# Shaping an antibody interface against a DUF86 protein

The starting design is an antibody Fv whose loops lie across a largely helical face of its target, a DUF86 domain-containing protein from Propionibacteriales.

Target sequence: MRRPEYLYVHEMRAAAARIVDIVGASDLQEPERERDRVDALLWNYTVLGEAAASLSQEFREQHAGIVWRRPIGLRNRIVHGYWSIDTEILIVTAKNDLPGLLEQLDELLICLEQDP

Starting design: VH: EVQLVESGAEVKKPGASVKVSCKASGYSFTRYDTHWVRQAPGQRLEWMGWIIPNSGFTKYSQKFQDRVTITRDTSASTAYMELSSLRSEDTAIYYCARQPLYDDEDENGTPPSYFDYWGQGTLVTVSS VL: QSALTQPASVSGSPGQSITISCTGTSSNVGYLDYVSWFQQHPGKAPKLMLYDVSKRPSGVSSRFSGSKSGNTASLTISGLQAEDEADYYCSSKENIFTWVFGGGTKLTVL

Predicted complex (target, then binder):
């Protein structure tokens, strides 16, 4: 039996991990040649933000160490399909921000597992 | 004036496929998801799936995922739903509906989740 | 796969208030605030009456209001009028990318 928060945090963790793996697997400096991987990257950022948005405001306020609005905002820009979406922003986010987020999500999942 | 205009009624035999179109006007097509929802005679509404118009990303209900394909043509502001391997129980009215992709007033805010405008519906009849 | 539970029918007299229930699970209606209500007259497409549990789109009468408690959302129509006679459906977001509808309620105005 899992709380809804556990399911959404788990979805976030899975998507963030896939993003890190996609970026770490090879150089995305030529995104035109890596269209399938760029599409996979964009999809996983969409999943990450959508899962974050599904958590209640109360839950997000209780865990304000995570900046919930950042993945939500990136998802919003991606689904809008701005032609100015900079692949470098996606890569830099994956390299600089997502490892820390993964640690926070792992800790949160442990906490949710122990609580009713 | 916001409108979603669907293609005309279809009569199909079991095992065939049908493709319904949904042409949008009066709004920016790429600002909204397009969803497909069906209603068999005297029955409830069933959500089938959706598409993000700019990327082409889709998600399908588990019930339909093996038979449904949702596509779009952004230059024509038109979404399409194709249902294959038709059976008599697929006889229904098929609706398209739009949902905003994000909140214009808060670019970092929680996306909306409501279907504010619907097409007029397309009757698909599957009979032998 | 799952459906939200609504009563099959509800009736009321002109001028009265009626309430239609929509019961889901602790994972959809009980957790997510993405409940919508639709009015459907015969032969017509559904019309959005409420979203986000209780918000009205522009042009929808303030006679329509919504709330939820636990796993049950409610649509209340006050000042019942003959034109309110229709089928009413609730919907909820079910997962991050999926939606579910209720079975529908026929409202009769006597």
């Amino acid at each position: 039996m899992r709380r809804p928060e556990y399911l959404y945090v788990h979805e976030m963790r899975a998507a963030a991990a896939r993003i890190v793996d996609i970026v770490g697997a090879s150089d995305l400096q030529e995104p035109e040649r890596e269209r399938d991987r760029v599409d996979a990257l964009l999809w996983n950022y969409t999943v990450l933000g959508e899962a974050a948005a599904s958590l209640s405001q109360e839950f997000r306020e209780q865990h304000a160490g995570i900046v919930w609005r950042r993945p939500i905002g990136l998802r919003n820009r991606i689904v809008h399909g701005y032609w100015s979406i900079d692949t470098e922003i996606l890569i830099v986010t994956a390299k600089n921000d997502l490892p820390g987020l993964l640690e926070q999500l792992d800790e949160l999942l442990i906490c949710l597992e122990q609580d009713p | 004036e916001v409108q979603l205009v669907e293609s005309g009624a279809e009569v199909k035999k079991p095992g065939a496929s049908v493709k319904v179109s949904c042409k949008a006007s009066g709004y920016s097509f790429t600002r909204y998801d397009t969803h497909w929802v069906r209603q068999a005679p005297g029955q409830r509404l069933e959500w089938m799936g959706w598409i993000i118009p700019n990327s082409g990303f889709t998600k399908y209900s588990q019930k339909f995922q093996d038979r449904v394909t949702i596509t779009r043509d952004t230059s024509a502001s038109t979404a399409y739903m194709e249902l294959s391997s038709l059976r008599s129980e697929d006889t229904a009215i098929y609706y398209c509906a739009r949902q905003p992709l994000y909140d214009d007033e808060d670019e970092n805010g929680t996306p909306p989740s409501y279907f504010d405008y619907w097409g007029q519906g397309t009757l698909v009849t599957v009979s032998s | 796969q799952s459906a939200l539970t609504q009563p099959a029918s509800v009736s009321g007299s002109p001028g009265q208030s009626i309430t239609i229930s929509c019961t889901g699970t602790s994972s959809n209606v009980g957790y997510l605030d993405y409940v919508s209500w639709f009015q459907q007259h015969p032969g017509k497409a559904p019309k959005l009456m409420l979203y986000d549990v209780s918000k009205r789109p522009s042009g929808v009468s303030s006679r329509f209001s919504g709330s939820k408690s636990g796993n049950t959302a409610s649509l209340t129509i006050s000042g019942l009028q003959a034109e309110d006679e229709a089928d009413y459906y609730c919907s909820s977001k079910e997962n991050i990318f999926t939606w579910v509808f209720g079975g529908g309620t026929k409202l009769t105005v006597l």

Numbering runs sequentially along each chain. Light-chain Tyr31 nestles between target Tyr8 and Ser56, light-chain Phe97 and heavy-chain Phe57 meet target Trp43, and heavy-chain loops follow the target from Arg69 to His80. All structures and binding effects here are computed, and none has been tested experimentally. Each trial mutates the incumbent, the best design so far.

## Around target Trp43 and Val79

Problem 1. Which direction does binding move with heavy-chain E107D and light-chain L32H/F97T? The Glu107 backbone hydrogen-bonds to target Asn76, Leu32 touches target Tyr8 and Ser54, and Phe97 covers target Trp43, Val47 and Glu50.

Solution. Sharply downward, as modelled. Asp107 keeps the backbone bond, but His32 and Thr97 only graze the target. Lost hydrophobic packing is a plausible cause.

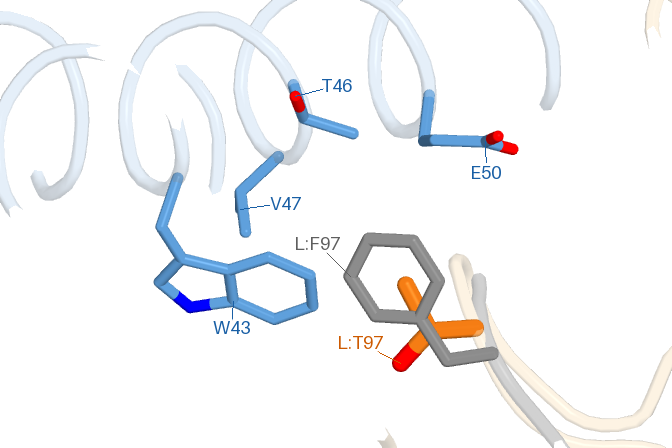
Light-chain F97T near target Trp43, Val47 and Glu50, with the old side chain gray, the new one orange and target residues blue. Dashes in these pictures mark polar contacts in a single prediction; the text goes by what most predictions agree on, which may be fewer bonds.

Problem 2. Does heavy-chain I52E/L101I with light-chain S26R strengthen or weaken the complex? Ile52 and Leu101 rest on target Val79, the Leu101 backbone bonds to target Arg75, and Ser26 brushes target Pro4.

Solution. It is predicted to weaken it greatly. Ile101 preserves its contacts, but Glu52 largely loses target Val79, and Arg26 lies against target Arg3 and Pro4. A carboxylate beside a hydrophobic patch and two neighbouring positive charges may both cost binding.

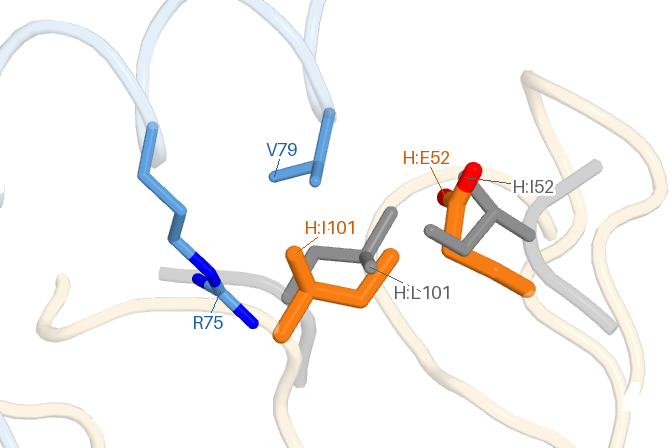
Heavy-chain I52E/L101I beside target Arg75 and Val79.

Problem 3. What's the likely effect of heavy-chain N54K/E107D with light-chain F97I? Asn54 bonds to the target His80 backbone, Glu107 bonds to target Asn76, and Phe97 covers the target's Trp43 patch.

Solution. Likely a large loss in binding. The complex cannot be modelled reliably, so contacts offer no explanation.

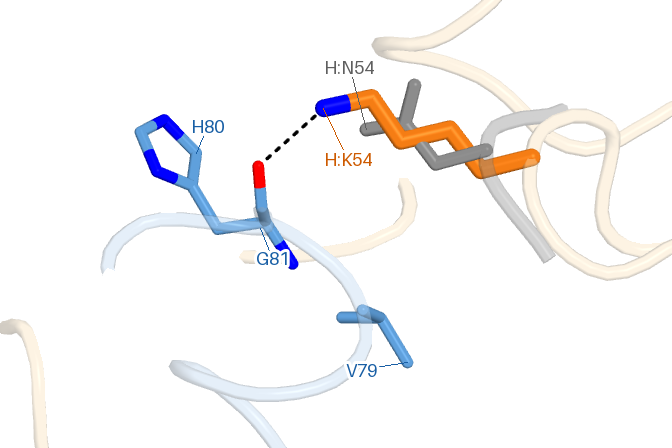
Heavy-chain N54K near target Val79, His80 and Gly81.

## The target's N-terminal helix

Problem 4. Does light-chain S26L/S27T bind better or worse than the incumbent? Both serines skim target Pro4, and Ser27 also skims target Tyr8.

Solution. Better, by prediction, and it becomes the incumbent. Leu26 settles against target Pro4 while Thr27 stays peripheral, suggesting that nonpolar contact with the proline ring helps.

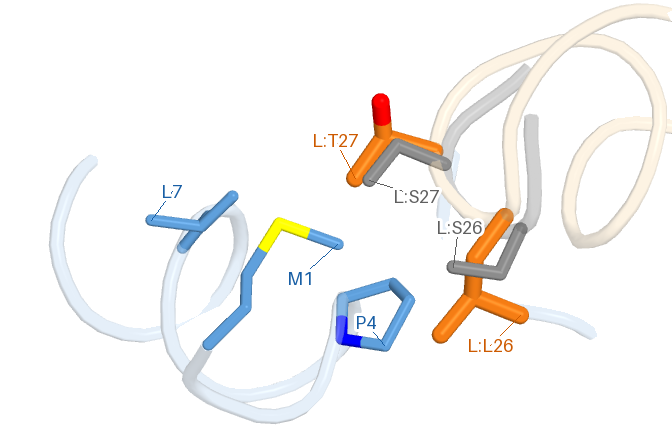
Light-chain S26L/S27T beside target Met1, Pro4 and Leu7.

Problem 5. Would you keep or drop heavy-chain E107D with light-chain Y31V/I96L? Glu107 bonds to target Asn76. Tyr31 contacts target Pro4, Glu5, Tyr8, Leu55 and Ser56, while Ile96 meets target Tyr8, Glu50 and Ala51.

Solution. Drop it; predicted binding suffers badly. Asp107 and Leu96 retain their contacts, with Leu96 adding target Glu11. Val31 reaches only target Pro4 and Glu5 and loses tyrosine's hydrogen bonds, so it seems too short for this site.

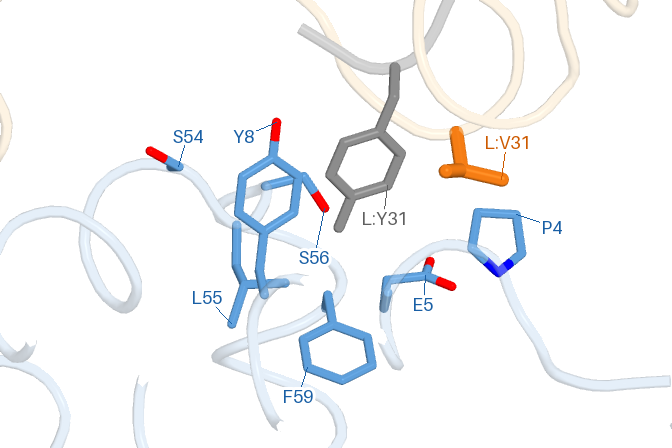
Light-chain Y31V among target Pro4, Glu5, Tyr8 and Ser56.

## The heavy-chain loops and their neighbours

Problem 6. Is heavy-chain L101P/E105D expected to keep, gain or lose binding? Leu101 engages target Arg75 and Val79; Glu105 has no stable target partner.

Solution. It is likely to lose a great deal. Pro101 meets target His80 instead, and heavy-chain Asn54 and Tyr102 lose their hydrogen bonds to that residue. With Asp105 unengaged, the rearrangement may go uncompensated here.

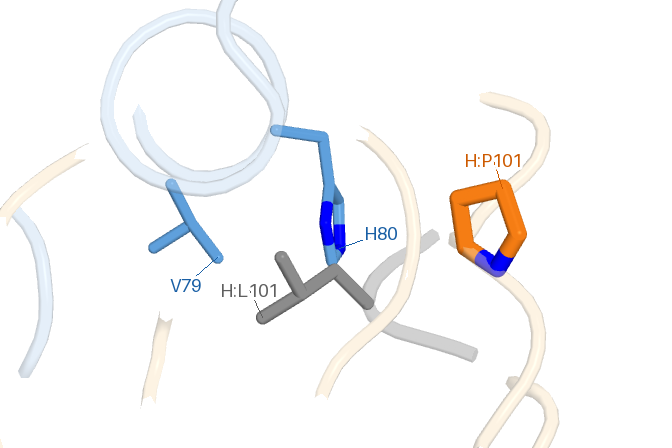
Heavy-chain L101P beside target Val79 and His80.

Problem 7. Which way does binding move with heavy-chain D33L/Q99E/T110S? Of the original residues, only Thr110 steadily contacts the target, bonding to its Arg60.

Solution. Steeply downward, in the prediction. Ser110 keeps that bond and adds one to the target Ala53 backbone, while Leu33 and Glu99 remain unengaged. Heavy-chain Asn54 and Pro111 lose some contact, but this hardly explains so large a drop.

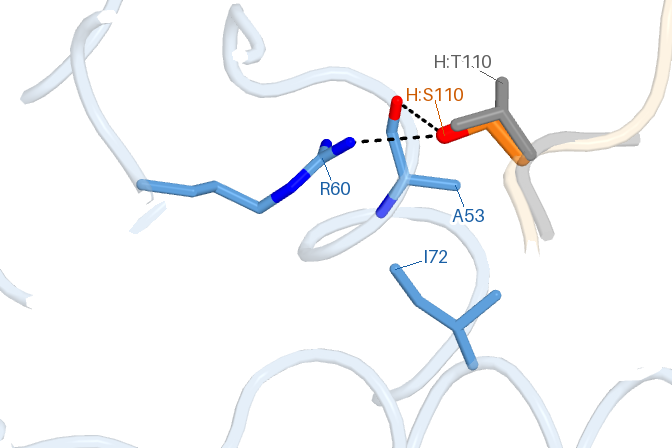
Heavy-chain T110S near target Ala53, Arg60 and Ile72.

Problem 8. Does heavy-chain D33L/Q99E/L101P strengthen or weaken the complex? Asp33 and Gln99 lack steady target contacts, whereas Leu101 holds target Arg75 and Val79.

Solution. It weakens the modelled complex. Leu33 reaches target Val79 and Pro101 meets target His80, but the hydrogen bonds to that histidine vanish again. The new packing apparently falls short in this combination.

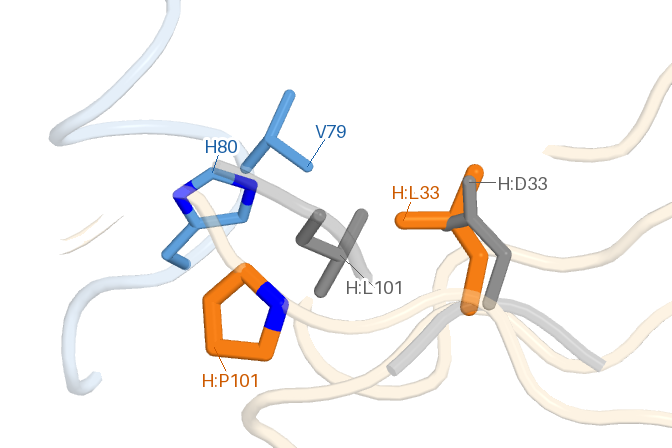
Heavy-chain D33L/L101P beside target Val79 and His80.

Problem 9. What's the likely effect of heavy-chain P111A with light-chain I96L? Pro111 lies against target Ala53 and Arg75, and Ile96 against target Tyr8, Glu50 and Ala51.

Solution. A predicted loss in binding. Leu96 adds target Glu11, but Ala111 disengages, and its loop loses a salt bridge to target Arg69 and a hydrogen bond to target Arg77. Proline's rigidity may help position this loop.

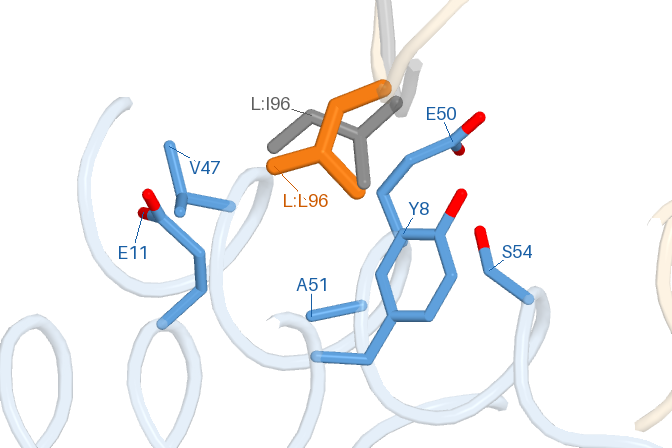
Light-chain I96L among target Tyr8, Glu11, Glu50 and Ala51.

Problem 10. Tell me whether heavy-chain S55L/E105D/E107D binds better or worse than the incumbent. Ser55 and Glu105 make no lasting target contact; the Glu107 backbone bonds to target Asn76.

Solution. Better, as computed, so all three mutations carry forward. Leu55 now touches target Ile78, Val79 and Tyr82, while the aspartates leave contacts unchanged. Covering that hydrophobic patch is the likeliest explanation, though no variant isolates it.

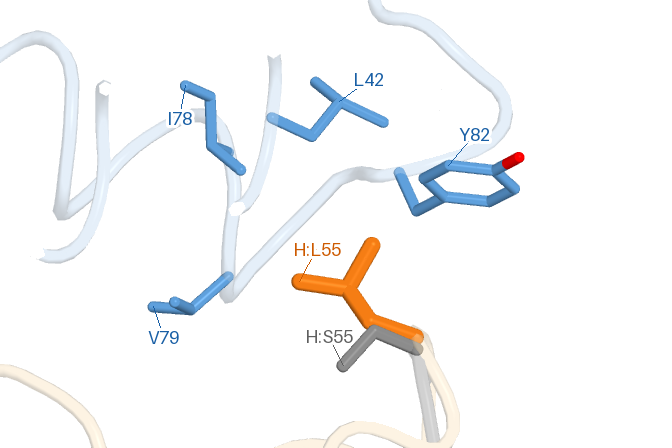
Heavy-chain S55L near target Ile78, Val79 and Tyr82.

## Around target Ser56 and His80

Problem 11. Would you keep or drop heavy-chain Y32D/Q99E with light-chain Y31V? Tyr32 and Gln99 have no steady target partners, while Tyr31 bridges target Pro4 and Ser56.

Solution. Drop it; expected binding suffers severely. No dependable bound arrangement emerges, leaving the cause open.

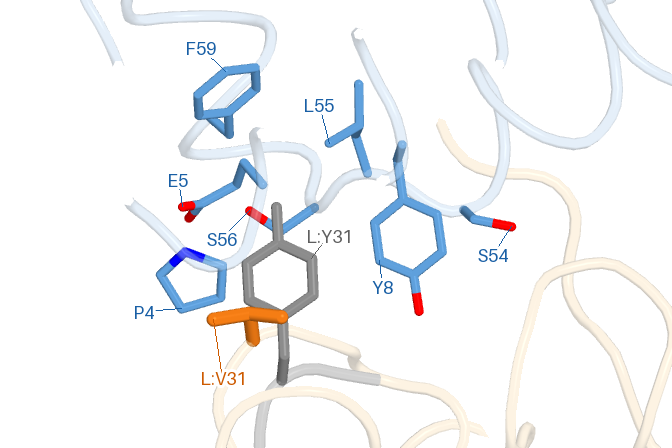
Light-chain Y31V near target Pro4, Tyr8 and Ser56.

Problem 12. Should heavy-chain R31V/D33L/L101P keep, gain or lose binding? Arg31 grazes target His80, Asp33 is unengaged, and Leu101 contacts target Arg75 and Val79.

Solution. It is expected to gain, and becomes the incumbent. Val31 touches target Tyr82 and bonds through its backbone to target His80. Pro101 also rests on that histidine, while Leu33 makes only glancing contact. The new bond may offset those lost from heavy-chain Asn54 and Tyr102. Relative to trial 8, however, Q99E is absent and the background differs, so R31V cannot take sole credit.

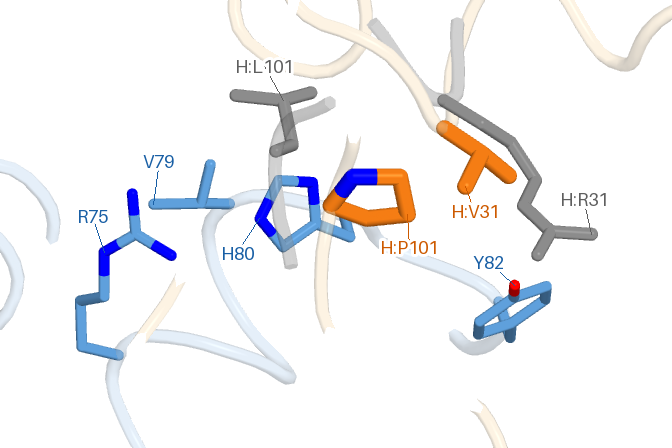
Heavy-chain R31V/L101P beside target Val79, His80 and Tyr82.

Problem 13. Which direction does binding move with heavy-chain N54V/P111A and light-chain Y31F? Asn54 now bonds to the target Ile78 backbone, Pro111 touches target Ala53 and Arg75, and Tyr31 hydrogen-bonds to target Ser56.

Solution. Far downward, by prediction. Val54 trades its bond for contact with target Val79 and Gly81, and Ala111 forms a backbone bond with target Ala53. Phe31 leaves target Ser56 and lies against target Arg3, Pro4 and Glu5. Tyrosine's hydroxyl may anchor the ring, although any of these mutations could contribute.

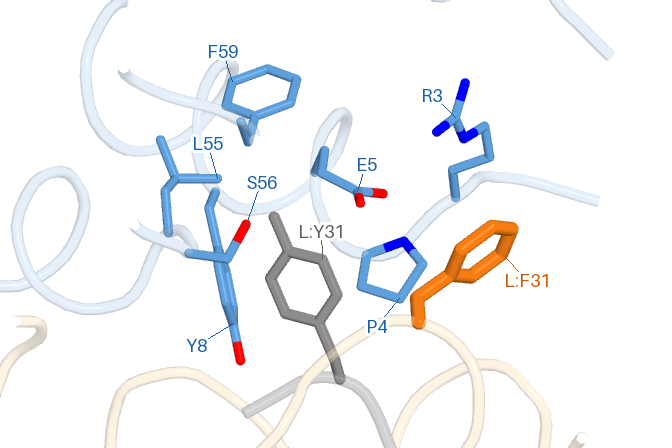
Light-chain Y31F among target Arg3, Pro4, Glu5 and Ser56.

Problem 14. Does light-chain T27V/Y31V strengthen or weaken the complex? Thr27 brushes target Pro4 and Tyr8, while Tyr31 spans from those residues to target Ser56.

Solution. It greatly weakens the predicted complex. Both valines pack only against target Pro4, again suggesting that tyrosine's reach and hydrogen bonding matter.

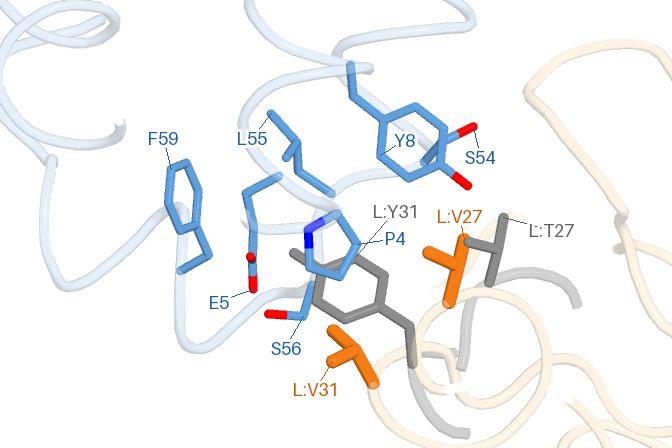
Light-chain T27V/Y31V near target Pro4, Tyr8 and Ser56.

## The whole interface

The best design comes from trial 12 and is predicted to bind far better than the start. It carries heavy-chain R31V/D33L/S55L/L101P/E105D/E107D and light-chain S26L/S27T.

Final design: VH: EVQLVESGAEVKKPGASVKVSCKASGYSFTVYLTHWVRQAPGQRLEWMGWIIPNLGFTKYSQKFQDRVTITRDTSASTAYMELSSLRSEDTAIYYCARQPPYDDDDDNGTPPSYFDYWGQGTLVTVSS VL: QSALTQPASVSGSPGQSITISCTGTLTNVGYLDYVSWFQQHPGKAPKLMLYDVSKRPSGVSSRFSGSKSGNTASLTISGLQAEDEADYYCSSKENIFTWVFGGGTKLTVL

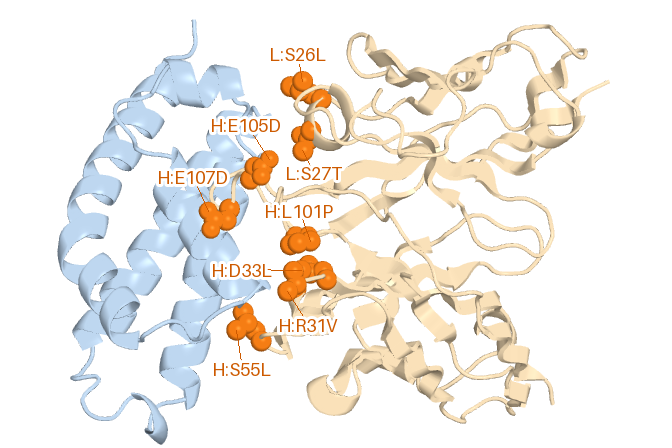
The final complex, with the target pale blue, the binder pale orange and side chains that differ from the start as orange spheres.

In the light chain, the predictions favor aromatic anchors: Tyr31 reaching target Ser56, and Phe97 covering target Trp43 and Val47. Nearby, light-chain Lys93 pairs with target Glu50. They also favor leucines on nonpolar patches, at light-chain position 26 against target Pro4 and heavy-chain position 55 against target Ile78.

In the heavy chain, the favored design keeps hydrophobic Ile52 and Phe57, hydrogen-bonding Asn54 and rigid Pro111. Its Pro101 appears in a predicted gain only alongside Val31 and Leu33.

The predictions disfavor variants that shrink the light-chain aromatics or put charge at light-chain position 26 or heavy-chain positions 52, 54 and 99. Because the mutations come in groups, each single-position preference remains an inference.